Interviewer: What surface does this antibody Fv cover?

Designer: It lies across a helix, neighboring strands and loops of a bacterial HicB-like antitoxin domain protein, a surface rich in glutamates with a small nonpolar patch. All structures and outcomes here are computed, so each statement about binding is a prediction, not a measurement.

Interviewer: The target sequence is: MELTAVLTPAEEGGYVALNPETGTTTQGETVEEAIANLQEATALYLSEFPIPAPGHPLVTTFSVPAHASSPAFRELR

The starting Fv, numbered sequentially along each chain, is: VH: QITLKESGPTLVKPTQTLTLTCTVSGFSVAYVSINWIRQPPGKALEWLGVIYLDDDKDYNAAFMSRLTITKDNSKNQVVLTMNNMDPVDTATYYCARSDPQISYRVFFYWGQGTLVTVSS VL: DIQMTQSPSSLSASVGDRVTITCKASQDIRKRLAWYQQKPGKAPKLLIYDASTLHTGVPDRFSGSGYGTDFTFTISSLQPEDIATYFCQQARSSPPTFGQGTKLEIK

Co-folded model of the target and the binder:
Amino acid sequence: MELTAVLTPAEEGGYVALNPETGTTTQGETVEEAIANLQEATALYLSEFPIPAPGHPLVTTFSVPAHASSPAFRELR
Amino acid sequence: QITLKESGPTLVKPTQTLTLTCTVSGFSVAYVSINWIRQPPGKALEWLGVIYLDDDKDYNAAFMSRLTITKDNSKNQVVLTMNNMDPVDTATYYCARSDPQISYRVFFYWGQGTLVTVSS
Amino acid sequence: DIQMTQSPSSLSASVGDRVTITCKASQDIRKRLAWYQQKPGKAPKLLIYDASTLHTGVPDRFSGSGYGTDFTFTISSLQPEDIATYFCQQARSSPPTFGQGTKLEIK
């Protein structure tokens, strides 16, 4: 089963890893370590709370100016 | 309830091979890494190694030449094998588990430990 | 490997005293420090992780602080049941390494 990992650099160093499909989070010193920890936490979660055939989240970026901008991005929804 | 329990011989002669078994309940070793840690009498704890859920392993370099960690998911057991035992290897041996969603490489659950004496 | 050095090696105090134990890491470990209690013949028990976070069920008389290389463990009001050896452990790097411990006795 392939699942999504989203990694954010931690302010103090290392990485926080999030799995959006389950909401599980972990940390690690490196990207590789944070993903390994996420694999363990998510596998344990799924052993109790299975998700049959999960859809993968769409991940994208968007811009924010220094102050509020056009509401056009809200219209895509 | 999460439990871990070490079992195996309590007396080993020098040069012999030590085999210890960690039997767990309340979780499956198929989804959780298990660590081995020892404590010589009156001395600091020493981390020996870990086996991960996917059978990948990481060993302390000081022991890696004579240390093997394996597991059997169907029995919910992790096995420590240490070759060429010496009296300095006399220690209480623990298996332990972390909780990486809370804090990785910190040991939240410990077995009761088993004292292994290495002497003639 | 990162060495962990505790001070003092032993300590004697009275019930109700504030007790302080220090732990030094040979390298920066950020907040990646845990504190354990170990009573004779028993496995270690986790008290504090990430330098200052109390593990579930641990009494709030126990606390920890520090960042980088210098860490402090405090018992705000010593109780008779707190007789044990206390030790720190760094969790930043493999292998995780442990302090030699501080043996705490009641006068």

With that as the reference, what comes of VH valine 32 to arginine and serine 33 to tyrosine?

Designer: A large predicted loss. In the reference, VH Val32 rests against target Leu44, and VH Ser33 hydrogen-bonds to target Glu40. The variant has no reliable pose; two bulky side chains may crowd the helix.

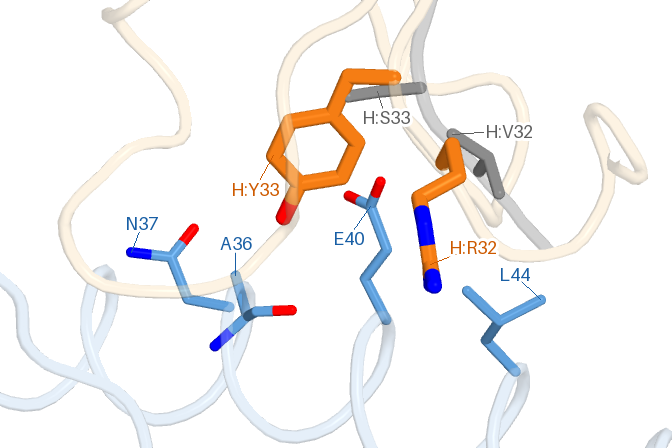
VH valine 32 to arginine and serine 33 to tyrosine, overlaid on the reference pose, with old side chains gray, new ones orange, and target residues including Glu40 and Leu44 blue. The close-ups each come from a single predicted structure, whose polar contacts are dashed; the text goes by what most predictions agree on, which may be fewer bonds.

Interviewer: And VH tyrosine 31 to histidine with serine 33 to arginine?

Designer: The pair is predicted to be neutral. VH His31 keeps the tyrosine's contacts with target Ala43 and Ser47 and adds Leu44, which VH Val32 loses. VH Arg33 retains the backbone hydrogen bond to target Glu40, adds a salt bridge there, and bonds to target Asn37. The cost of burying charge may offset these additions.

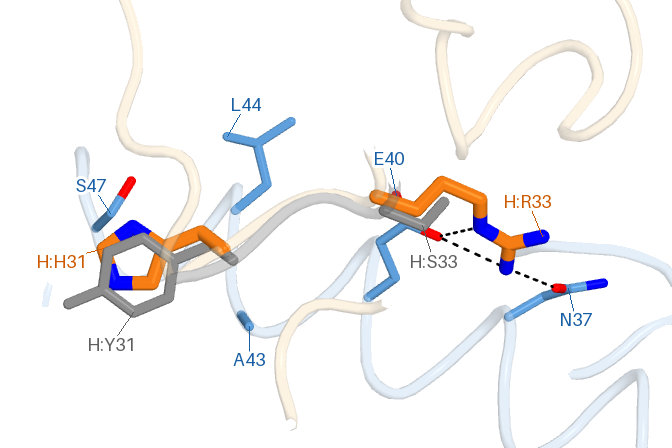
VH tyrosine 31 to histidine and serine 33 to arginine, with target Asn37, Glu40 and Leu44.

Interviewer: What about VH alanine 30 to arginine and tyrosine 31 to serine?

Designer: That ranks far lower. VH Ala30 has no stable contact, while VH Tyr31 covers target Ala43 and Ser47. The variant cannot be placed confidently, so lost ring packing and an ill-fitting arginine both remain possible causes.

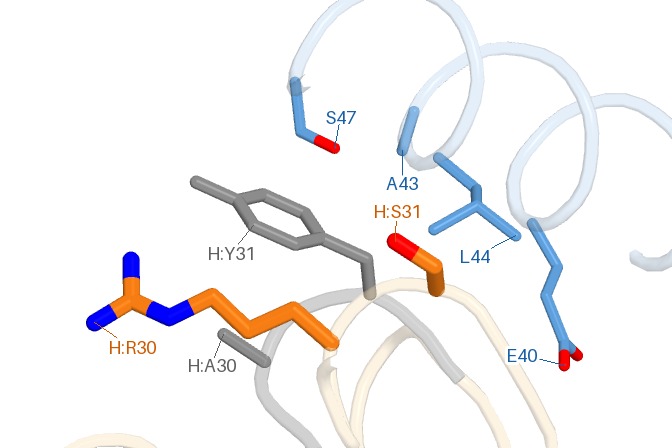
VH alanine 30 to arginine and tyrosine 31 to serine, overlaid on the reference pose near target Ala43 and Ser47.

Interviewer: How does the trial combining VH leucine 53 to tyrosine, VH arginine 97 to threonine and VL arginine 92 to alanine fare?

Designer: It is predicted to be deleterious, with an uncertain pose. In the reference, VH Leu53 meets target Gln39 and Glu40, VH Arg97 grazes target Leu44, and VL Arg92 forms a salt bridge with target Glu29. Alanine cannot supply that charge, which may contribute.

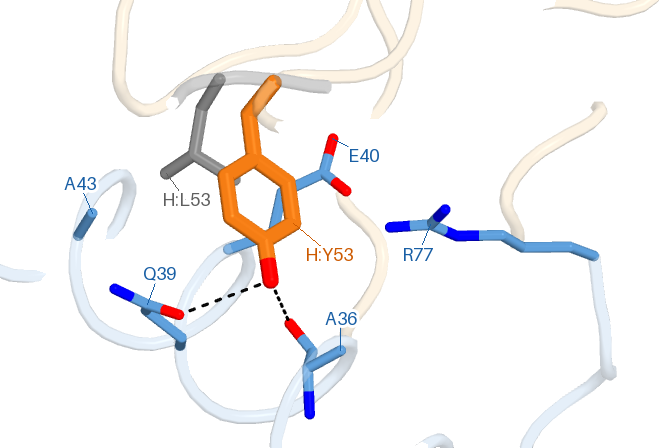
VH leucine 53 to tyrosine, with target Gln39, Glu40 and Ala43.

Interviewer: And VL lysine 31 to proline with arginine 92 to glycine?

Designer: A predicted loss, again without a dependable pose. VL Lys31 only brushes target Glu12, but together these substitutions remove two positive charges facing glutamates. Proline and glycine could also reshape their loops.

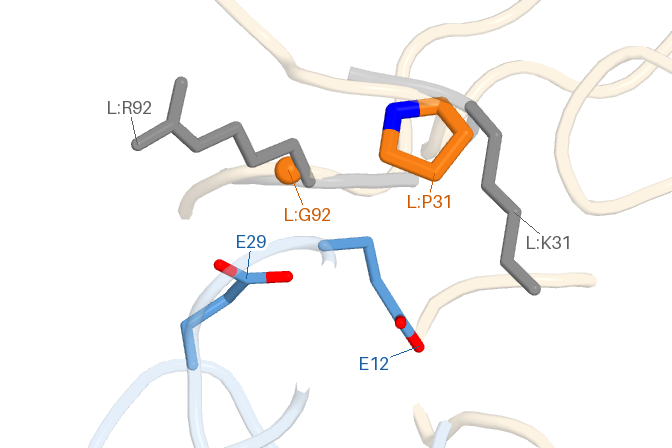
VL lysine 31 to proline and arginine 92 to glycine, with target Glu12 and Glu29.

Interviewer: What of VH serine 33 to arginine, VH arginine 105 to tyrosine and VL lysine 31 to asparagine?

Designer: They rank far worse, and the pose is unresolved. VH Arg33 is tolerated in the earlier pairing, so suspicion falls on removing the salt bridge between VH Arg105 and target Glu33, although the VL substitution may matter too.

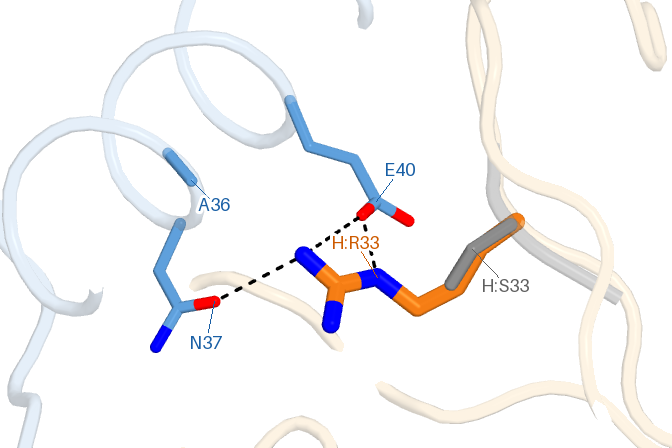
VH serine 33 to arginine, with target Ala36, Asn37 and Glu40.

Interviewer: How about VH serine 33 to lysine with tyrosine 104 to histidine?

Designer: This is predicted to be tolerated, ranking about level. VH Lys33 keeps the backbone bond to target Glu40 and adds a salt bridge. VH Tyr104 lies against target Gln27, Gly28 and Asn37, whereas histidine contacts target Glu33 and hydrogen-bonds to Asn37. It looks like an even trade of strand contacts for helix contacts.

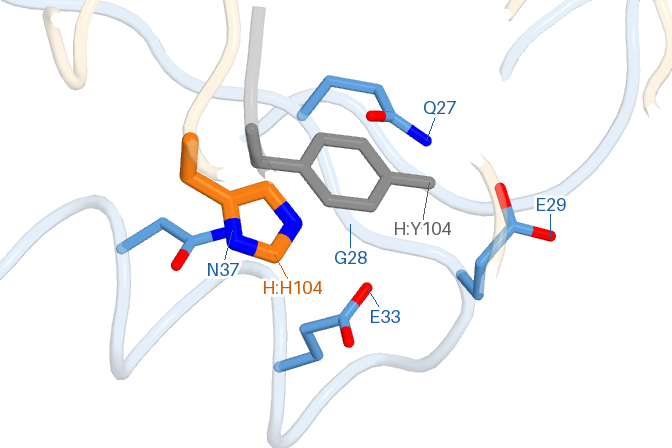
VH tyrosine 104 to histidine, with target Gln27, Gly28, Glu33 and Asn37.

Interviewer: And VH leucine 53 to tyrosine with glutamine 101 to serine?

Designer: The ranking is essentially unchanged, so the starting design remains the reference. VH Tyr53 covers target Gln39 and Glu40 as leucine does. The shorter VH Ser101 gives up packing against target Thr24 and only skims nearby residues. New hydrogen bonds elsewhere, to target Glu29 and the Glu12 backbone, may compensate.

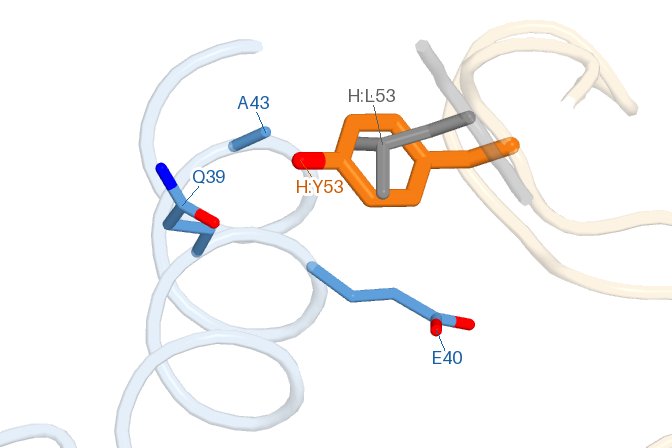
VH leucine 53 to tyrosine, beside target Gln39, Glu40 and Ala43.

Interviewer: What happens with VH valine 32 to alanine and proline 100 to histidine?

Designer: A predicted gain, and both enter the reference. VH Ala32 retains only light contact with target Leu44. VH His100 keeps proline's packing against target Asn37 and Glu40 and adds a backbone hydrogen bond to target Thr26. Replacing proline may free the loop to meet the strand, though neither substitution is tested alone.

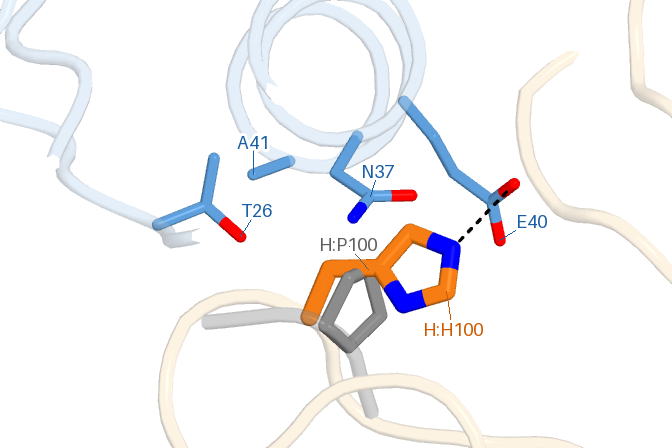
VH proline 100 to histidine, with target Thr26, Asn37 and Glu40.

Interviewer: What about VH serine 33 to asparagine, VH glutamine 101 to histidine and VL arginine 92 to isoleucine?

Designer: They are predicted to be severely damaging, and no trustworthy pose emerges. The original residues engage target Glu40, Thr24 and Glu29, respectively. Isoleucine cannot keep the Glu29 salt bridge, but any of the three could contribute.

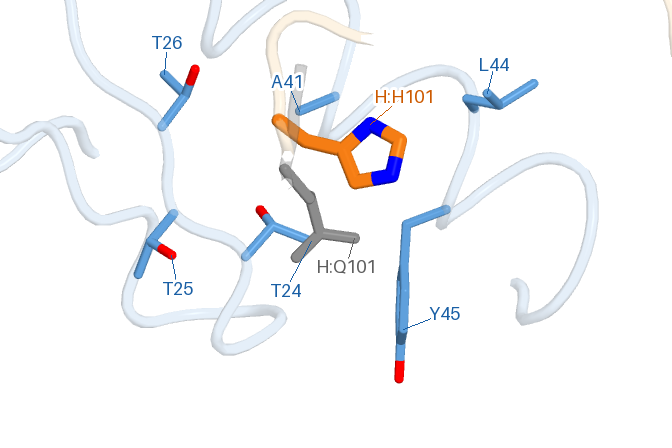
VH glutamine 101 to histidine, overlaid on the reference pose near target Thr24, Thr25 and Thr26.

Interviewer: And VH tyrosine 31 to proline, histidine 100 to isoleucine and isoleucine 102 to arginine?

Designer: This ranks higher and becomes the reference. VH Pro31 holds target Ala43 and Leu44 but releases Ser47. VH Ile100 loses the bond to target Thr26 while extending its packing to Ala41. VH Arg102 makes a backbone hydrogen bond to target Gln27, where isoleucine has no lasting contact, and VH Gln101 gains one to the target Thr25 backbone. Some contacts elsewhere disappear, but nonpolar packing plus bonding along the strand plausibly outweighs them.

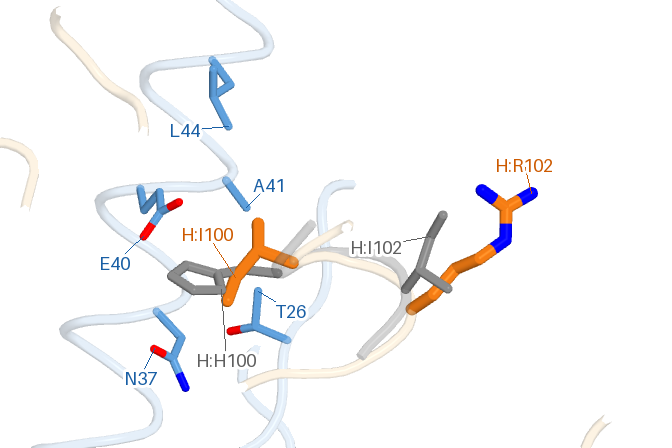
VH histidine 100 to isoleucine and isoleucine 102 to arginine, with target Thr26, Asn37, Glu40 and Ala41.

Interviewer: How do VH serine 98 to tyrosine and VL arginine 32 to lysine do?

Designer: They are predicted to be beneficial, and both join the reference. VH Tyr98 grazes target Glu40, where serine has no steady contact, and VL Lys32 brushes target Glu29 just as arginine does. Meanwhile, VH Tyr104 leaves target Glu33 to pack and hydrogen-bond with Glu29. The substituted residues' own contacts do not explain the gain.

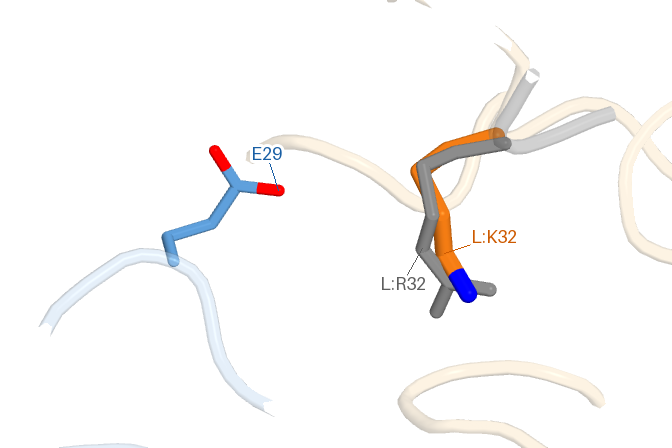
VL arginine 32 to lysine, with target Glu29.

Interviewer: What of VH proline 31 to lysine with VL arginine 30 to tyrosine?

Designer: A large predicted loss, with no reliable placement. VL Arg30 lies against target Gly13 and forms a salt bridge with Glu29, which tyrosine cannot reproduce. Lysine may also suit target Ala43 and Leu44 less well than nonpolar proline.

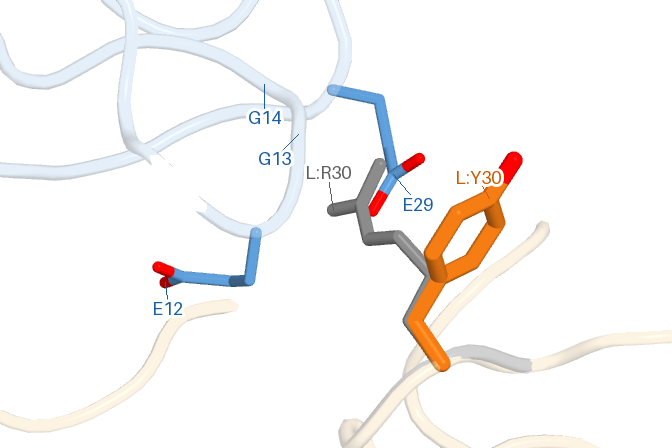
VL arginine 30 to tyrosine, overlaid on the reference pose near target Glu12, Gly13 and Glu29.

Interviewer: And VH alanine 32 to valine, VH isoleucine 100 to proline and VL histidine 55 to aspartate?

Designer: That ranks far worse. VH Val32 regains packing with target Leu44, but VH Pro100 keeps only target Ala41, losing Thr26, Asn37 and Glu40. VH Arg102 also loses its bond to target Gln27. Neither residue at VL position 55 makes stable contact. This again suggests that proline constrains the loop unfavorably, though the trial does not isolate it.

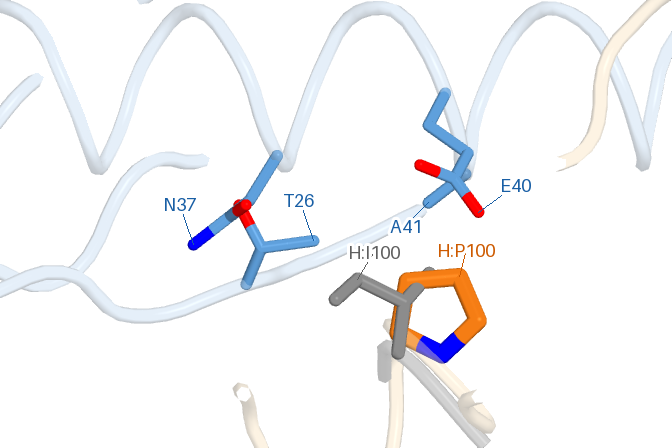
VH isoleucine 100 to proline, with target Thr26, Asn37, Glu40 and Ala41.

Interviewer: How about VH leucine 53 to phenylalanine with VL lysine 32 to arginine?

Designer: It ranks lower, so the reference stands. VH Phe53 touches target Ala36 and Glu40 in addition to the Gln39 that leucine reaches, and VL Arg32 still only skims target Glu29. VH Tyr104 regains target Glu33. These contacts offer no clear reason for the loss.

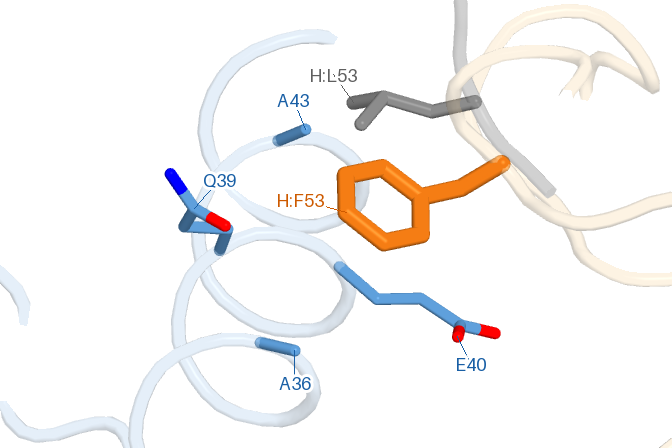
VH leucine 53 to phenylalanine, with target Ala36, Gln39 and Glu40.

Interviewer: Which design ranks best overall?

Designer: The one carrying VH Pro31, Ala32, Tyr98, Ile100 and Arg102 with VL Lys32. It ranks far better than the start, with moderate confidence in its predicted interface.

Its sequence is: VH: QITLKESGPTLVKPTQTLTLTCTVSGFSVAPASINWIRQPPGKALEWLGVIYLDDDKDYNAAFMSRLTITKDNSKNQVVLTMNNMDPVDTATYYCARYDIQRSYRVFFYWGQGTLVTVSS VL: DIQMTQSPSSLSASVGDRVTITCKASQDIRKKLAWYQQKPGKAPKLLIYDASTLHTGVPDRFSGSGYGTDFTFTISSLQPEDIATYFCQQARSSPPTFGQGTKLEIK

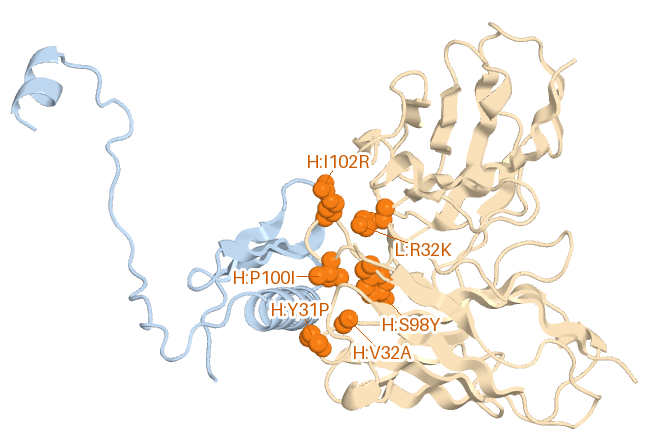
The final complex, with the target pale blue, the binder pale orange and side chains that differ from the start as orange spheres.

Interviewer: What does this target want from a binder?

Designer: The predictions favor positive charges facing its glutamates: VL Arg30 and Arg92 at target Glu29, VL Lys31 at target Glu12, and VH Arg105 at target Glu33. On the helix, they favor nonpolar packing from VH Pro31, Leu53 and Ile100, with VH Ser33 hydrogen-bonding to target Glu40; lysine or arginine there shows no net advantage. Along target Thr25 to Glu29, they favor hydrogen bonds from VH Gln101, Arg102 and Tyr104.

They disfavor removing the salt-bridging arginines, placing bulky residues at both VH 32 and 33, and restoring proline at VH 100. Since every trial combines substitutions, each preference at a single position remains an inference.